A phenylalanine on a helix, with a proline and a glutamate close by, is the most distinctive residue of this site on PpaX, a pyrophosphatase from Bacillota. The site also includes a run of three arginines and a loop rich in acidic residues.

The target sequence is: MTEPHTSRHTTNTQTKHGPKLRSQGASAEGARCPFHAVLFDLDGTLLDTTQAIYESLKYTIRHFTGATPKDEELHPYMGLPVFEQFSKLLPGRAVEACEVYEAHNLSIHKDYVKPYPGAVDVLQALKANGVKIALVTSKRRRTATVGLEIAGITHLFDATVFCEDTPENKPHPAPVLKALDLLGCTQESASINQTFPLNVLMVGDSPWDIASAKNAQRFLEEKAKSSGSGPSPAVPVIKTAGVTYGAFPKEAVAAQNPDYILDSISQVLTLCALEA

The starting design, a 73-residue minibinder, is: MALADYYKELSPEDKAIFQAFAEWLLERNPSWAELAINLLFIDSDDPDFTEQSREYSEELIGWFEEFRALKRQ

The two are predicted to dock like this:
């Protein structure tokens, strides 16, 4: 059998401090970034929020019970939505617990939330090279904004989709579809002169990020088939990248069959033929 | 009406019933239960309050009121 598809690693490691990508023309191999846009999840992808979650869960449980659990007692619940966590940890008090949790989580965000290594550099490099960037998160706008400000990345996004912006959450396609619309990447939102297909990359740490993007691709393909006569419909091509360093096990993300598996956020630049 | 505004006006007894309602809903439809919790953070003064938020809030209020009526029998 022939060699595996994943063995080719040619890196251009001559990066200067910061995302200084002023050279015109292609990389060393003549390649251009294949993606018109990159969509990012926030928690577990760009921002490390794990400790803020543990501290907020511990605070909330102590508030209601007087006892502080150890982090290891909370591990089985990590990855569940907060209301579901408290329905199990504090049955009959879960709504109240979510209120206490949210207030506390917001209040400690600046003490515990930080970008993953390389995340800021990736966003800056994409922006400097004209690649559109969207945030697609299940986090509420208020809390997400605090984290974005801590990391100094708010201004780098061309579009943002928070949980309030669509009624359906990932894995439903709505958040991805909303981001694509805001970026002008759909037939309805694109300029009249835009050439398709546009390649889009969705990057996330959860199975739901991958599934949401695939569901969006499917939705757009079905919509295009039903549009009747006319020129070829404008449908973006949505590729998916799962990261392994976030909140979800690699196996859970891999089970969604992403197009790429990334061990660091900096590998997005490799996929884009860019330097940090 | 925003669910958040409705919830704020509930008596302590009715807030306890809402708690039971939300947990009952979680067992039956996790997506709607998660939506209910998210809507508690978006009152009518929030710039993120939309027509869709209002429609979902009104559906949830209706379901809660039915749930509450059964609990009081």
């Amino acid at each position: 059998m022939t060699e595996p598809h994943t063995s080719r690693h040619t890196t251009n490691t001559q990066t200067k401090h910061g995302p200084k990508l002023r050279s015109q023309g292609a990389s060393a191999e003549g390649a251009r970034c294949p993606f018109h846009a990159v969509l990012f999840d926030l928690d577990g992808t760009l921002l490390d929020t794990t400790q803020a979650i543990y501290e907020s869960l511990k605070y909330t449980i102590r508030h209601f019970t007087g006892a502080t659990p150890k982090d290891e007692e909370l591990h089985p619940y990590m990855g569940l939505p907060v209301f579901e966590q408290f329905s199990k940890l504090l049955p009959g008090r879960a709504v109240e617990a979510c209120e206490v949790y949210e207030a506390h989580n917001l209040s400690i965000h600046k003490d515990y939330v930080k970008p993953y290594p390389g995340a800021v550099d990736v966003l800056q490099a994409l922006k400097a090279n004209g690649v559109k960037i969207a945030l697609v998160t299940s986090k509420r706008r208020r809390t997400a904004t605090v984290g974005l400000e801590i990391a100094g990345i708010t201004h780098l996004f061309d579009a943002t989709v928070f949980c309030e912006d669509t009624p359906e959450n990932k894995p439903h396609p709505a958040p991805v579809l909303k981001a694509l619309d805001l970026l002008g990447c759909t037939q309805e939102s694109a300029s009249i002169n835009q050439t398709f297909p546009l390649n889009v990359l969705m990057v996330g740490d959860s199975p739901w990020d991958i599934a949401s993007a695939k569901n969006a691709q499917r939705f757009l393909e079905e919509k295009a088939k039903s549009s009747g006569s006319g020129p070829s419909p404008a449908v973006p091509v949505i590729k998916t990248a799962g990261v392994t360093y976030g909140a979800f096990p690699k196996e859970a993300v891999a089970a969604q069959n992403p197009d790429y598996i990334l061990d660091s956020i900096s590998q997005v630049l490799t996929l884009c033929a860019l330097e940090a | 009406m925003a669910l958040a505004d409705y919830y704020k006006e509930l008596s302590p007894e009715d807030k306890a019933i809402f708690q039971a309602f939300a947990e009952w809903l979680l067992e039956r439809n996790p997506s709607w239960a998660e939506l209910a919790i998210n809507l508690l953070f978006i009152d009518s003064d929030d710039p993120d309050f939309t027509e869709q938020s209002r429609e979902y809030s009104e559906e949830l209020i209706g379901w809660f009121e039915e749930f509450r009526a059964l609990k009081r029998q």

All structures and binding effects described here come from prediction rather than experiment. Each variant is built on and compared with the current lead, initially the starting design. Swaps are always in the binder, and residues numbered above 73, including that phenylalanine, F83, belong to the target.

Q52N ranks about level with the starting design. In helix 4, the binder's glutamine only grazes target P167, and the shorter asparagine only grazes D165. One marginal contact replaces another, and the swap is not kept.

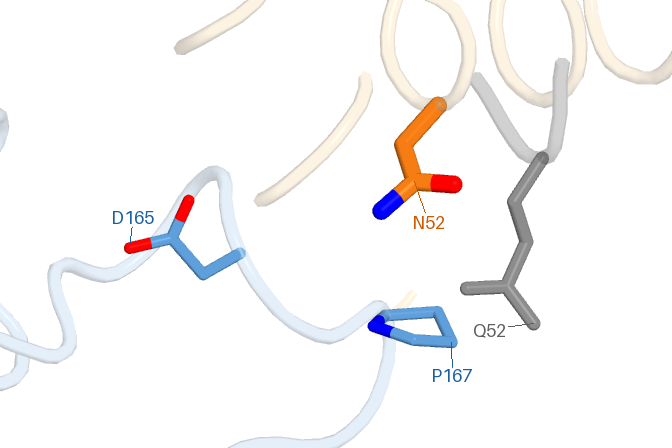
Q52N is shown with the old side chain in gray, the new one in orange and target D165 and P167 in blue. Here and below, any dashes link polar atoms that lie close in one sampled model; the text follows the consensus of the predictions, so the two can differ.

A33G/F41V is a far poorer predicted binder. In helix 3 of the current lead, A33 rests on target F83, while F41 lies against E99, E102 and R140. The variant cannot be placed reliably on the target. Glycine may loosen the helix and valine may lack the ring's reach, but their effects cannot be separated.

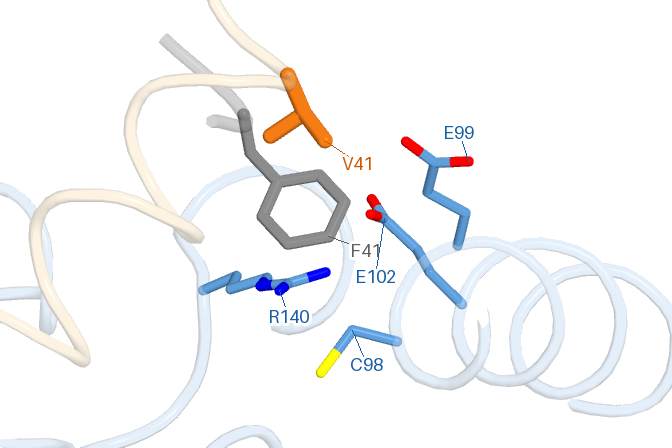
F41V is shown with target C98, E99, E102 and R140.

I42K/Y56L ranks lower than the current lead. The lysine preserves the binder loop's contact with target E164 but brings a positive charge near R141, while the leucine in helix 4 hardly reaches P167, on which the tyrosine rests. Binder Q19 and I37 also lose contacts at G92 and V95. Both repulsion and reduced packing may contribute.

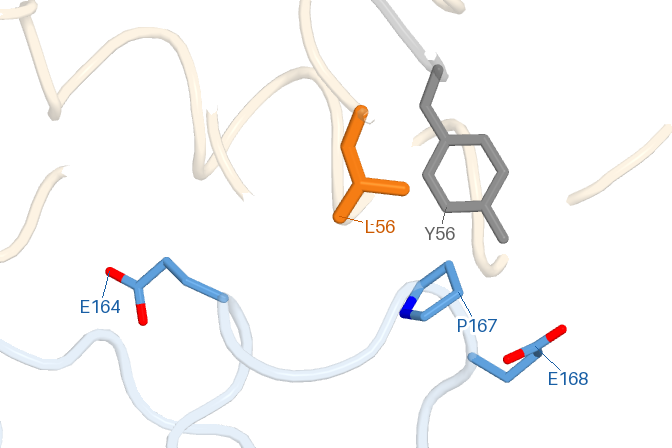
Y56L is shown with target E164, P167 and E168.

I42R/D48R ranks far lower. The original loop sets I42 against target E164 and forms a salt bridge from D48 to R141, whereas the variant has no dependable modelled position. A likely reason is that it removes a favorable charge pair and adds two positive charges beside the target's arginines.

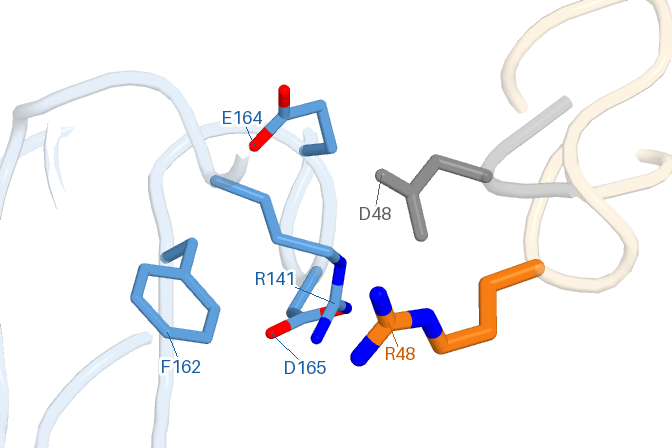
D48R is overlaid on the current lead's pose, with target R141, F162, E164 and D165.

N38Q makes a poorer predicted binder. The longer amide in helix 3 retains the asparagine's contact with target C163 and also reaches R140, so the contacts do not explain the decline.

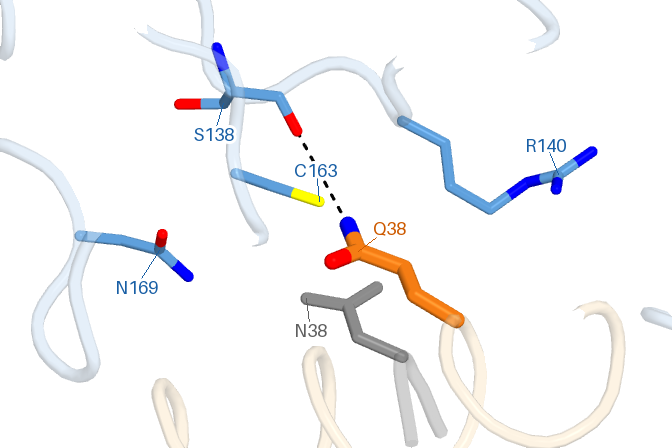
N38Q is shown with target S138, R140, C163 and N169.

Y56M leaves the ranking essentially unchanged. Methionine lies against target P167 as tyrosine does, suggesting that a long nonpolar chain can cover the proline about as well as an aromatic ring. The current lead keeps its tyrosine.

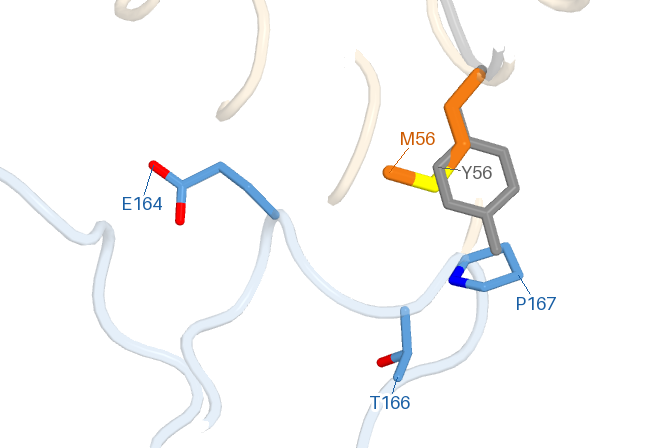
Y56M is shown with target E164, T166 and P167, the earlier binder overlaid on the new pose.

Y7A/Q19L/E23Y/D48Q is a much poorer predicted binder. In the current lead, Y7 of helix 1 brushes target V95 and E99, and helix 2 makes hydrogen bonds to the target backbone, from Q19 to A94 and V95 and from E23 to G92. No reliable complex emerges for the variant. Leucine's side chain cannot form hydrogen bonds, and glutamine cannot replace D48's salt bridge to R141, although no single swap can be blamed.

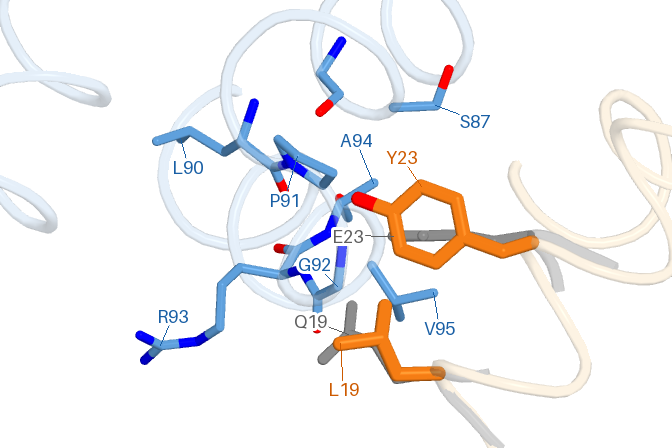
Q19L and E23Y are overlaid on the current lead's pose, near target G92, R93, A94 and V95.

With Q19Y, the design ranks lower. Tyrosine sits against target V95 and E96 but gives up glutamine's packing on G92 and R93 and its backbone hydrogen bonds to A94 and V95. A new hydrogen bond from binder Y7 to target E99 apparently fails to compensate.

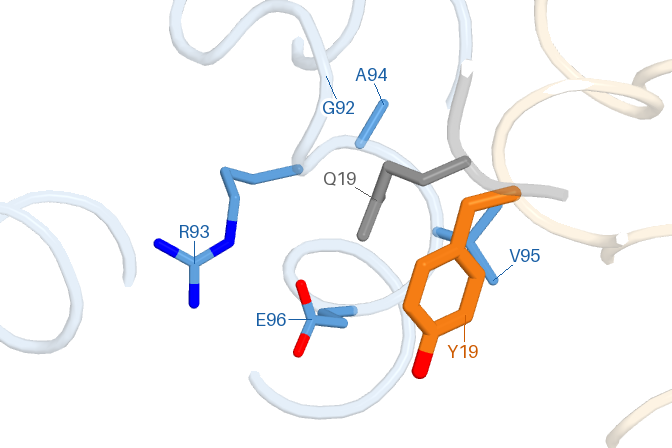
Q19Y is shown with target residues G92 through E96.

S31N/S53V is a better predicted binder and becomes the current lead. Neither serine has a consistent contact with the target. In helix 3, N31 now meets target E168 and hydrogen-bonds to the backbone of N169, while V53 in helix 4 lies against E164. Both extend the interface along the acidic loop, and either or both could account for the gain.

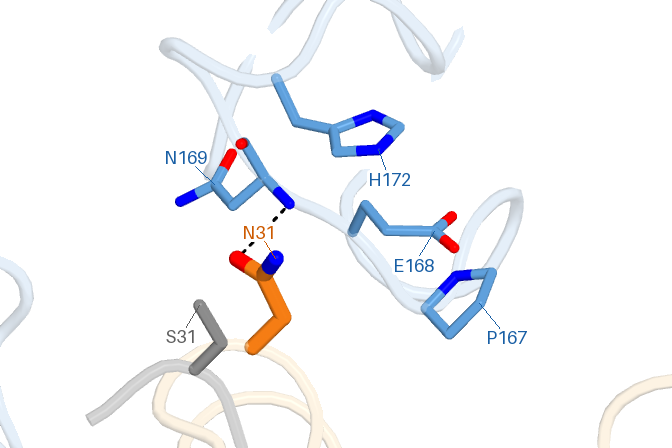
S31N is shown with target P167, E168, N169 and H172.

Y7W/L39Y ranks lower than this new lead. Tryptophan keeps the contact with target V95 and adds packing and a hydrogen bond to E99, while position 39 in helix 3 loses its faint touch on E164. Binder N31 also loses its bond to the N169 backbone, which may outweigh the local gain.

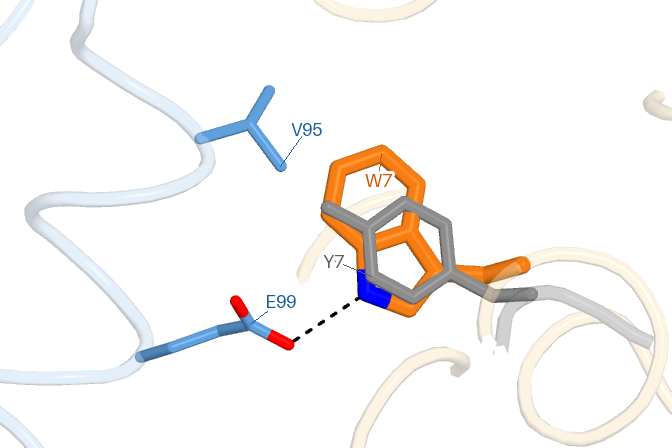
Y7W is shown with target V95 and E99.

E34Y/I37H ranks far lower. In helix 3 of the current lead, E34 rests on target P81, and I37 fits among F83, V95 and C98. The variant's placement is uncertain, even though it removes a negative charge near target E84. A polar histidine may suit the nonpolar patch poorly, and tyrosine may crowd the surface beside it.

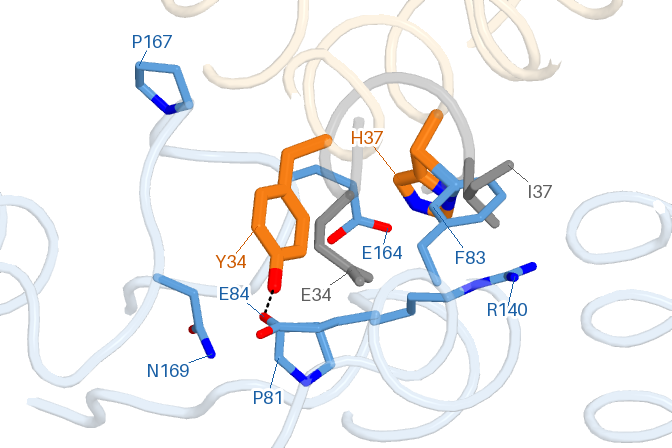
E34Y and I37H are shown with target residues including P81, F83 and E84.

Y7T/Q52M gives a far poorer predicted binder. Threonine loses the tyrosine's contact with target V95, while methionine settles against D165 and binder E23 gains contact with F83. Uncovering V95 or placing a nonpolar chain beside an aspartate could be costly, but the contacts do not readily explain so large a drop.

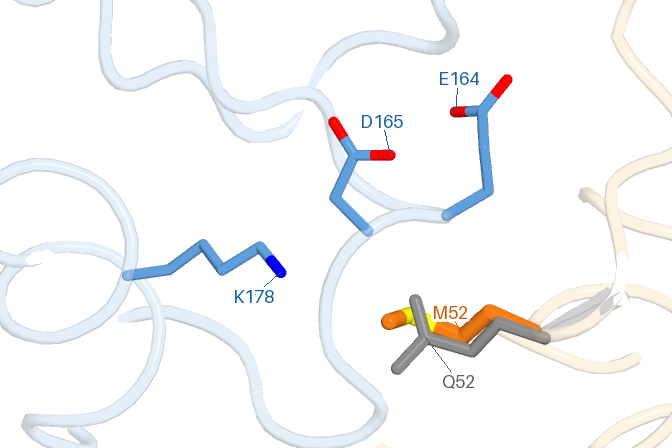
Q52M is shown with target E164, D165 and K178.

Q52N, now made alongside N31 and V53, ranks higher and joins the current lead. Both amides only skim target E164 and D165, though elsewhere binder L26 gains contact with E84. The local contacts offer no explanation. Since the same swap is neutral in the starting design, its value seems to depend on the surrounding sequence, perhaps the adjacent valine.

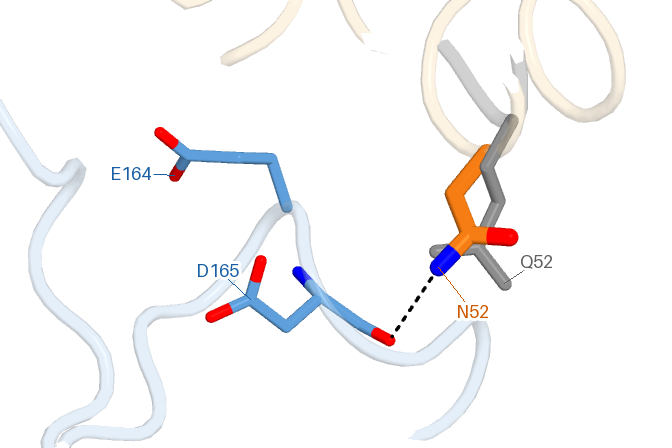
Q52N is shown with target E164 and D165.

L26F is a far poorer predicted binder. The leucine in helix 2 fits against target F83 and E84, and with phenylalanine no trustworthy arrangement is found. The larger six-membered ring may not fit this space.

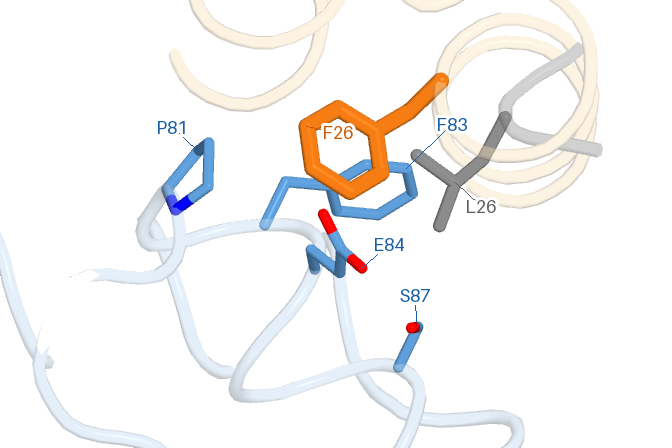
L26F is overlaid on the current lead's pose, with target P81, F83, E84 and S87.

L26H/I37V/N38Q/F41L ranks higher, and all four swaps pass into the current lead. H26 retains the contacts with target F83 and E84, and V37 those with F83, V95 and C98. L41 stays on E102 and R140 but leaves E99, while Q38 keeps C163 and trades contact with R140 for a hydrogen bond to E102.

Elsewhere, binder F18 reaches target V95, and binder N29 and E34 gain hydrogen bonds to E168 and the V82 backbone, respectively. In exchange, E23 loses its bond to G92, A33 leaves F83 and I42 leaves R140. Smaller side chains at 37 and 41 may let the binder settle differently, accommodating a glutamine at 38 that is unfavorable alone in the starting design. The gain belongs to the combination.

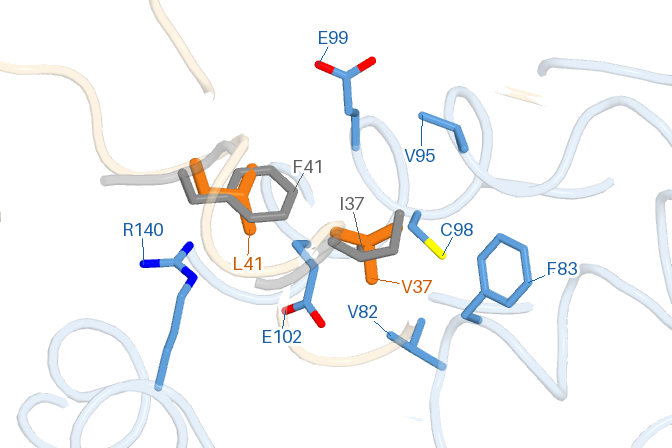
I37V and F41L are shown with target residues including F83, V95, C98, E102 and R140.

E34M makes a poorer predicted binder. The glutamate lies against target P81 and F83 and hydrogen-bonds to the backbone of V82, F83 and E84, where a helix begins and amide groups are typically free to meet a carboxylate. Methionine covers P81, V82 and F83, and binder A33 regains F83, but this packing apparently cannot replace those bonds.

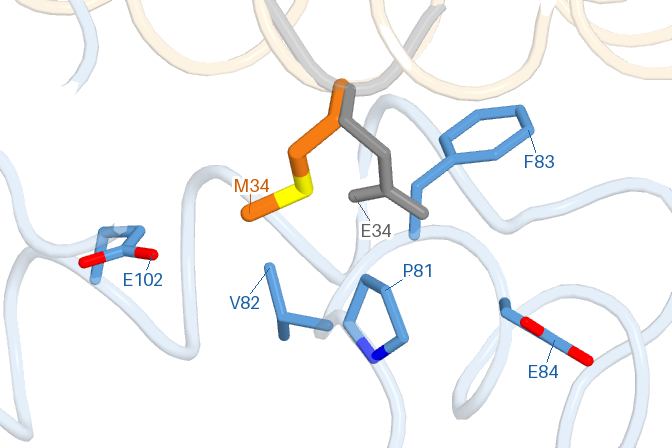
E34M is shown with target P81, V82, F83, E84 and E102.

Q19I/E23A/D46L/Y56L ranks far lower. In the current lead, Q19 bonds to the target backbone at A94 and V95, D46 forms a salt bridge with R142, and Y56 covers T166 and P167, while E23 only brushes F83 and G92. The variant has no reliable placement. Losing the polar anchors at 19 and 46 is a plausible cause, though the other swaps may contribute.

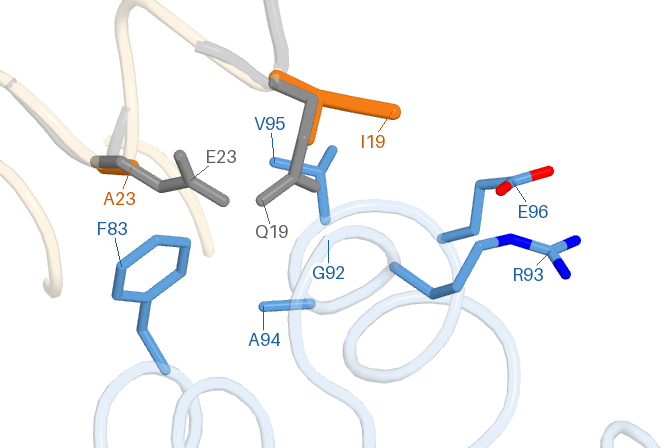
Q19I and E23A are overlaid on the current lead's pose, with target F83 and G92 through E96.

The best design overall carries L26H/S31N/I37V/N38Q/F41L/Q52N/S53V. It is a far better predicted binder than the starting design, and its interface is modelled with confidence.

Its sequence is: MALADYYKELSPEDKAIFQAFAEWLHERNPNWAELAVQLLLIDSDDPDFTENVREYSEELIGWFEEFRALKRQ

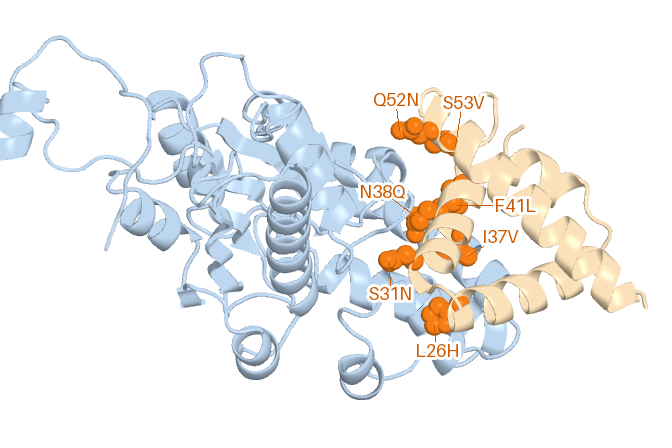
The whole complex is shown with the target in pale blue, the binder in pale orange and the side chains that differ from the start as orange spheres.

Against this target, the predictions favor compact packing around F83, V95 and C98, supplied by binder A22, leucine or histidine at 26, and a branched aliphatic residue at 37, with Y7 and F18 also covering V95. Flanking this patch, they favor side chains that bond to the target backbone: glutamine at 19 and glutamate at 34, each supported by a single swap. Near target E102, Q38 and L41 are favored in company with H26 and V37.

Along the target's acidic loop, the preferred design pairs a hydrogen-bonding asparagine at 31 with valine at 53, has a short amide at 52, and covers P167 with a large side chain at 56. Aspartates at 46 and 48 complement target R141 and R142. The predictions argue against phenylalanine at 26, against trading backbone hydrogen bonds for nonpolar bulk and, on the evidence of combined swaps, against positive charge in the loop facing the arginines.